Designing a minibinder against a DUF1934 protein

A phenylalanine, set on a strand among tyrosine, methionine and valine side chains, marks the site studied here. The target is a DUF1934 domain-containing protein from Bacillales, and the binder is an 89-residue miniprotein.

Target sequence: MADNRKVRITLESVQDGSSHTHAYEGEWFRKERSIFIRYSEPAVEGDPKAGEVRTLVKYRQGELSIVRRGVIESEQLFVPGLRRTGHYRSSMTSFSLETDTLMLTLQVPEGDVGSAEAGSLPSQLPFTLEWEYEMHVGDQMSGRFHIRLHIQEETNQ

Starting binder: SKEKEKIKKIIRKVFSGLEDYEKEADEFIKAYKKGEKSAKSYVYKLSILDYAKKNGGGLALSYNSLSPEVKKEREKYLKKLLKLAKKVQ

Modelled complex:
């Protein structure tokens, strides 16, 4: 039986010592040896007329991919220790980028299922995907990002 | 050149999340030599990278680079940058 569950998604990003947090509502499901997290967001915060961007996060066996579709399209793959090519496109610009992934971990609460290894798939909520990478555009490192993606049940509504 | 220094100053002011303003100015001027459309595309690229750096989520997880206020400011400085690049040619 497919286990497609409604979730609250909290994304925390740290770059240059600044921390930013975003919250979304979406879905979590498992298929084969992967988990998927899916959500939509406005292309411009506070402006619903500017369109939407749909995001699909796929995690499996030590790798994470993010595909975005809508007014912005992008594809990125994060594999620890590897530099992978991705792409960003909008109506105004298009460019290739590379992600050099320094770490990728799956975290679950201590004392329950206890799996923190990147190769383990979460069977229950909540869980956190955490990764750190450097973004390269052209010959230039264009940023270093530390991301925590926390997934929890929509239980209080 | 004097025009390149002005371009660099604008890039540093507007895209302050980015760090290699000399290279960014050189690349902008190079894009202008390919055409005005290429130069505009490069400025939009800088705007997106700067926004991702300042507002979190990285490029793949961050998308809010084009608020109405940011768009207005970007268009203002885009006009100044194009005028300066024309004089460098």
């Amino acid at each position: 039986m497919a286990d497609n569950r409604k979730v609250r998604i909290t994304l925390e990003s740290v770059q240059d010592g600044s921390s930013h947090t975003h919250a979304y509502e979406g879905e979590w499901f498992r298929k084969e040896r992967s988990i998927f997290i899916r959500y939509s967001e406005p292309a411009v915060e506070g402006d619903p007329k500017a369109g939407e961007v749909r995001t699909l996060v796929k995690y499996r066996q030590g790798e994470l991919s993010i595909v975005r579709r809508g007014v912005i399209e992008s594809e990125q793959l994060f594999v620890p220790g590897l530099r992978r090519t991705g792409h960003y496109r909008s109506s105004m610009t298009s460019f290739s980028l590379e992600t050099d992934t320094l770490m990728l971990t799956l975290q679950v609460p201590e004392g329950d299922v206890g799996s923190a290894e990147a190769g383990s798939l979460p069977s229950q909520l909540p869980f956190t995907l955490e990764w750190e990478y450097e973004m390269h555009v052209g010959d230039q490192m264009s940023g270093r990002f530390h991301i925590r993606l926390h997934i929890q049940e929509e239980t209080n509504q | 050149s004097k025009e390149k220094e002005k371009i660099k100053k604008i890039i540093r002011k507007v895209f302050s999340g980015l760090e290699d303003y000399e290279k960014e100015a050189d690349e902008f001027i190079k894009a202008y030599k390919k055409g005005e459309k290429s130069a505009k595309s490069y400025v939009y690229k800088l705007s997106i990278l700067d926004y991702a750096k300042k507002n979190g989520g990285g490029l793949a997880l961050s998308y809010n680079s084009l608020s109405p206020e940011v768009k207005k400011e970007r268009e203002k400085y885009l006009k100044k940058l194009l005028k300066l690049a024309k004089k460098v040619q």

The binder's third helix lies against that phenylalanine, target F95, and the following loop reaches toward target R68 and W131. Each round changes the reference, meaning the best design so far. All structures and outcomes here are model predictions, untested by experiment.

Problem 1. Binder K45, in helix 3, rests on target F95. Loop residue L59 touches target Y88, F95 and M135, while R74 has no steady contact. What do K45L, L59M and R74S do together?

Solution. The variant is expected to be a much weaker binder and is dropped. It docks differently: L45 moves to target I72 and M92, and M59 takes over binder L61's contacts with target L11, I66, W131 and I147. S74 stays free. The loop appears to slip out of register, though no single change can be blamed.

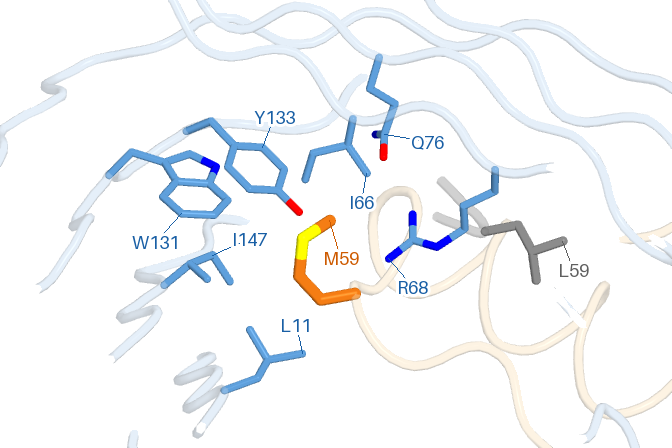
L59M near target L11, I66 and W131, with the old binder laid onto the new pose; the old side chain is gray, the new one orange and target residues blue. Only one of the repeated predictions is pictured each time, with dashes for its possible hydrogen bonds; some don't hold up in repeat predictions, and the text doesn't count them.

Problem 2. Binder K45 touches target F95, L61 sits among target L11, I66, W131 and I147, and N64 grazes target P42 to V44. How does a variant with K45M, L61A and N64K fare?

Solution. Predicted affinity is higher, and this becomes the reference. M45 covers target F95 and V137, K64 forms a salt bridge with target E41, and A61 has no steady contact. A flexible nonpolar side chain and a new charge pair plausibly outweigh the lost leucine packing, but their shares are unknown.

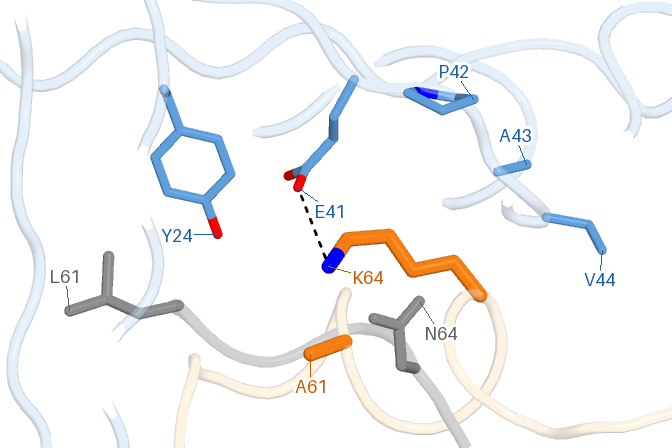
L61A and N64K near target E41 to V44, with the old binder laid onto the new pose.

Problem 3. Binder E24, in helix 2, hydrogen-bonds to target Q140. L49, in helix 3, lies against target F95, V137 and S142. What follows from E24N and L49K?

Solution. The pair is predicted to diminish binding sharply, so the reference stands. N24 keeps its hydrogen bond. K49 still touches target V137 and bonds to Q140, but leaves F95. A charged side chain on this nonpolar patch is the likelier cause.

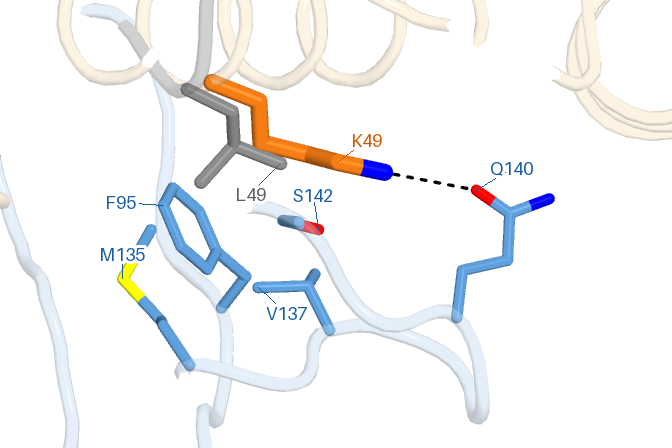
L49K with target F95, M135, V137, Q140 and S142.

Problem 4. Binder A52, in helix 3, only brushes target Q15 and F145, and K64 pairs with target E41. What is the effect of A52P and K64D?

Solution. The result is a large predicted loss, and neither change is kept. P52 gains contact with target F145, but proline lacks the backbone NH that a helix needs. D64 loses the salt bridge and merely grazes target M92. Either helix strain or the reversed charge could be responsible.

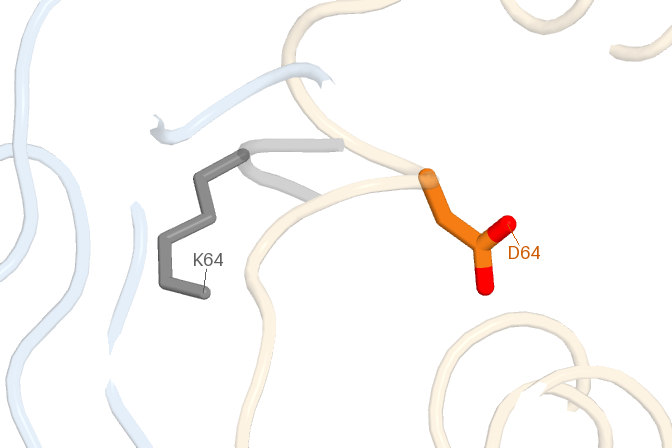
K64D, with the old binder laid onto the new pose and no target residue close enough to draw.

Problem 5. Binder D20, in a loop, touches target Q140, and Y44, in helix 3, covers target M92 and T93. Do D20N and Y44F alter the prediction?

Solution. Predicted affinity is about the same, and the reference stays. N20 adds a hydrogen bond to target Q140, while F44 keeps the tyrosine's contacts. The ring at 44 seems to matter more than its hydroxyl.

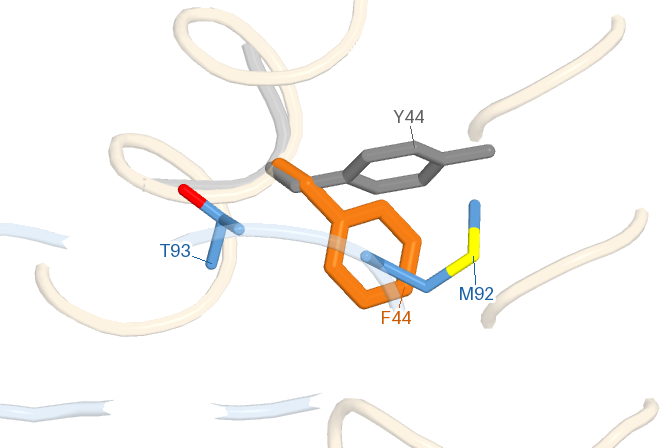
Y44F beside target M92 and T93.

Problem 6. Binder Y44 lies on target M92 and T93. One helical turn along, I48 meets target Y88 and F95. What comes of Y44W and I48V?

Solution. They are predicted to strengthen binding, and both enter the reference. W44 and V48 keep the same partners, while binder A52 now reaches target F145 and binder Y63 reaches target Y88. A broader ring beside a smaller branched residue may seat the helix better, although neither change is tested alone.

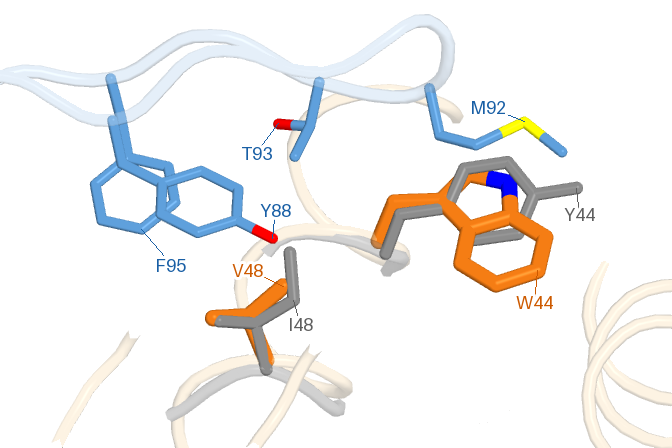
I48V and Y44W with target Y88, M92, T93 and F95.

Problem 7. In the binder's loop, G56 grazes target S13, Q15 and H20, Y63 touches target I72, Y88 and S90, and S67 just reaches target V44. How do G56N, Y63F and S67L compare?

Solution. Predicted binding is essentially unchanged, so they are not carried forward. N56 makes only light contacts, F63 lies against target R68 and I72, and L67 settles on target V44. Binder K53 loses its salt bridge to target D16, so gains and losses may cancel.

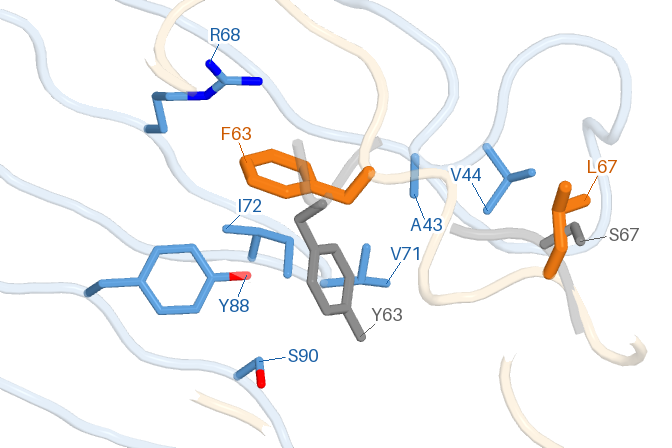
Y63F and S67L near target V44, R68, I72 and Y88.

Problem 8. Binder L49 contacts target F95, M135, V137 and S142. K53, also in helix 3, makes a backbone hydrogen bond with target Q15 and a salt bridge with target D16. What happens with L49E and K53L?

Solution. This is expected to be a far weaker binder and is set aside. No reliable bound arrangement emerges, so new contacts cannot be read. Chemically, glutamate would put a charge against nonpolar side chains, and leucine cannot pair with an aspartate.

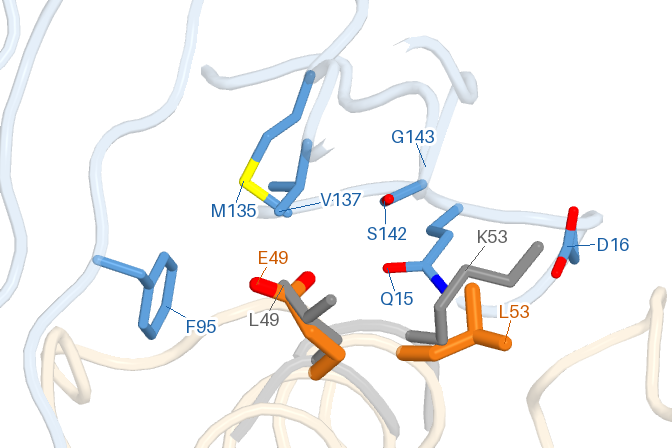
L49E and K53L near target D16, F95 and V137, with the variant laid onto the reference's pose.

Problem 9. Binder M45 spans target F95 and V137, and K53 engages target Q15 and D16. What do M45S and K53T bring?

Solution. Predicted affinity is much lower, leaving the reference in place. S45 touches target F95 but not V137, and T53 keeps only the backbone bond to target Q15. Both D16's salt bridge and the one from binder K64 to target E41 disappear. The shorter side chains probably lack the reach.

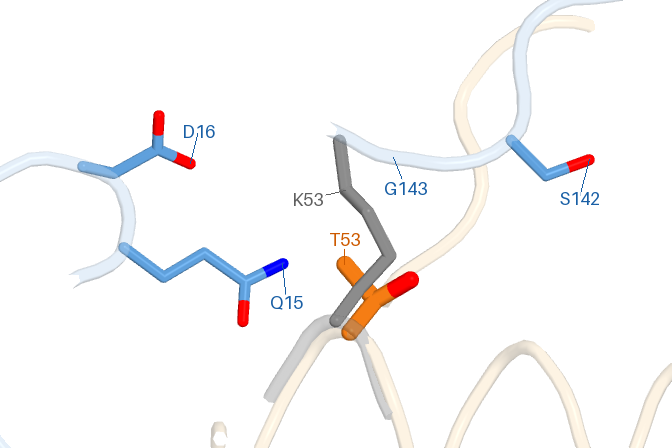
K53T with target Q15, D16, S142 and G143.

Problem 10. Binder M45 rests on target F95 and V137, while N55, in helix 3, skims target H20 and H22. How do M45F and N55Q affect binding?

Solution. They are predicted to weaken it greatly and are discarded. F45 keeps both partners, and Q55 makes a backbone hydrogen bond with target H20. However, binder L49 loses target F95, and binder A52 loses target F145. The rigid ring may crowd a helix that methionine allows to settle.

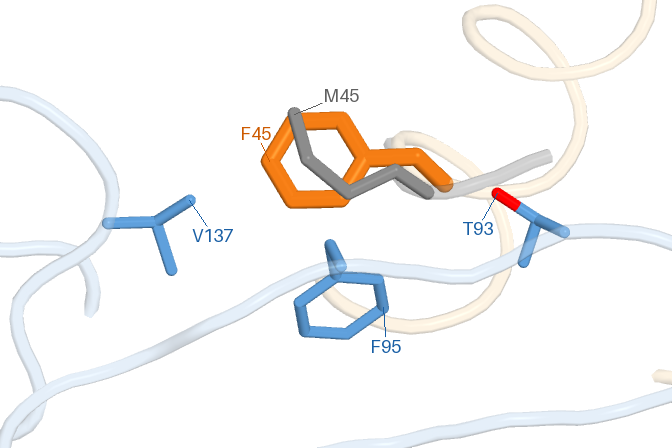
M45F with target T93, F95 and V137.

Problem 11. Binder L49 sits on target F95, M135, V137 and S142, and L59 on target Y88, L97 and M135. What is the result of L49R and L59K?

Solution. A large predicted loss follows, and the reference holds. The complex cannot be modelled with confidence. Both changes bring positive charge to largely nonpolar surroundings, where shedding water would probably be costly.

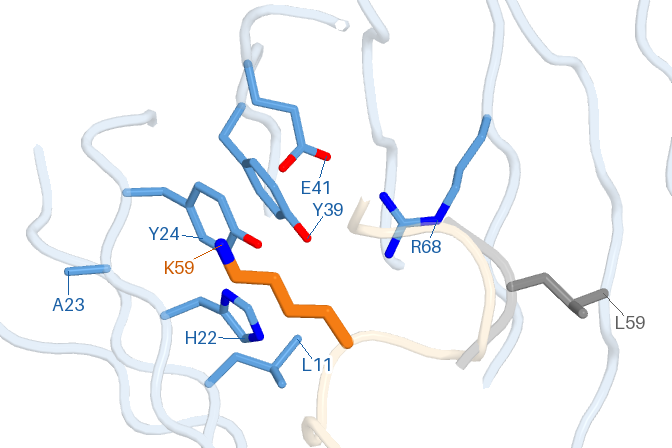
L59K near target H22, Y24, E41 and R68, with the variant laid onto the reference's pose.

Problem 12. Binder L49 covers the patch around target F95 and V137, and N55 lightly touches target H20 and H22. Where do L49N and N55D lead?

Solution. Predicted affinity falls steeply, so both are dropped. The binder shifts: N49 hydrogen-bonds to target Y88 and S90, and D55 grazes target Q15 and F145. Binder S41 loses its bonds to target T93, and binder M45 leaves target F95. Even an uncharged polar residue at 49 seems unable to hold the helix in place.

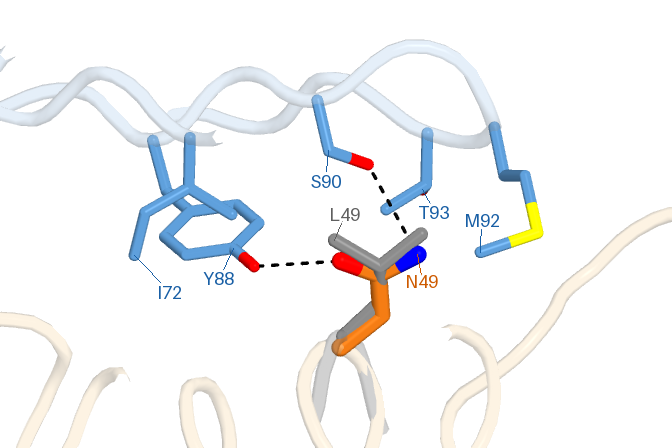
L49N near target Y88, S90 and T93, with the old binder laid onto the new pose.

Problem 13. Binder K23, in helix 2, touches target Q140, N55 skims target H20 and H22, and K64 pairs with target E41 and touches A43. What about K23R, N55H and K64R?

Solution. Predicted affinity hardly moves, and the reference is retained. R23 hydrogen-bonds to target Q140 and the G138 backbone, H55 remains marginal, and R64 pairs with target E45. Either positive side chain at 64 can apparently find a glutamate.

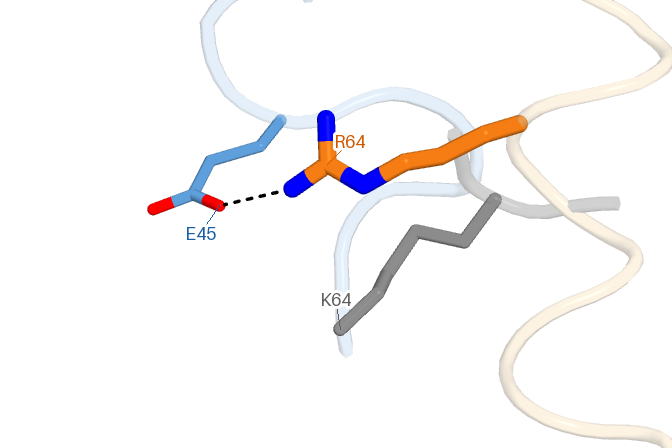
K64R and target E45, with the old binder laid onto the new pose.

Problem 14. Neither binder E19, in a loop, nor K71, in helix 4, has a steady target contact. What do E19S and K71L do?

Solution. They are predicted to boost binding, giving a new reference. S19 stays free, and L71 only brushes target M92, so their own contacts do not explain the gain. Elsewhere, binder G57 and A60 gain backbone hydrogen bonds with target Y133 and Q76 respectively, while K53 loses its bridge to target D16. An indirect reseating of the loop may be responsible.

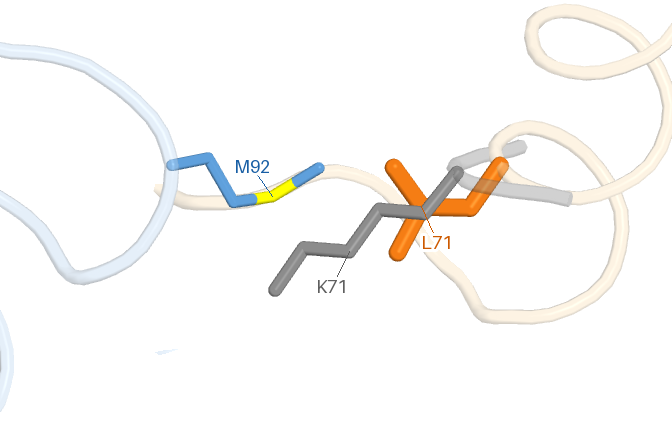
K71L beside target M92.

Problem 15. Binder K23 lies against target Q140, and loop residue G58 grazes target Y133 and F145. How do K23R and G58Q fare?

Solution. Predicted binding stays about level, and neither is adopted. R23 bonds to the target G138 backbone, and Q58 brushes target L11, H22 and Y24. The pose shifts, trading the loop's backbone bonds with target R68, Q76 and Y133 for ones with S13 and Y88, perhaps an even exchange.

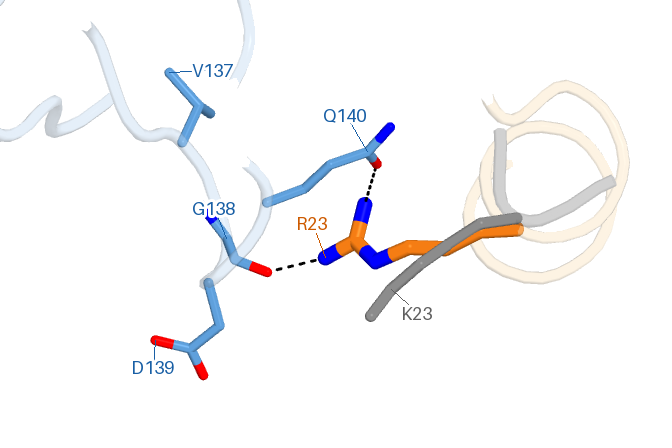
K23R with target V137, G138, D139 and Q140.

The best design comes from round 14 and carries E19S, Y44W, K45M, I48V, L61A, N64K and K71L. Its interface is modelled confidently, and it is expected to be a much stronger binder than the start.

Final binder: SKEKEKIKKIIRKVFSGLSDYEKEADEFIKAYKKGEKSAKSYVWMLSVLDYAKKNGGGLAASYKSLSPEVLKEREKYLKKLLKLAKKVQ

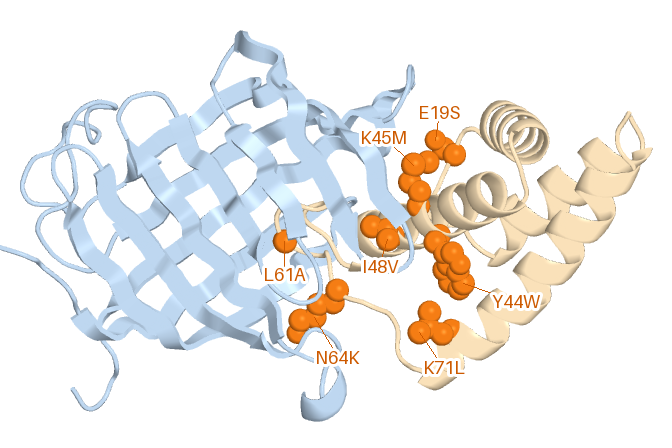
The whole final complex, with the target pale blue, the binder pale orange and side chains that differ from the start as orange spheres.

The predictions favor a nonpolar face on binder helix 3: an aromatic ring at 44 over target M92 and T93, flexible methionine at 45 and leucine at 49 on target F95 and V137, and valine at 48 against target Y88 and F95. Binder S41 ties this helix to target T93, and K53 bonds through the backbone with target Q15, its salt bridge appearing dispensable.

In the loop, they favor backbone hydrogen bonds with target R68, Q76, Y133 and A43, leucine at 59, an aromatic ring at 63, and a positive charge at 64 near target E41 or E45. Alanine suffices at 61, and extra hydrogen bonds from positions 20 and 23 bring no clear predicted gain.

Above all, the predictions argue against charged or polar residues at 49, since all four tried come with large predicted losses. Leucine, serine or phenylalanine at 45, proline at 52, methionine or lysine at 59 and aspartate at 64 also look unfavorable, though each of these verdicts rests on changes made in combination.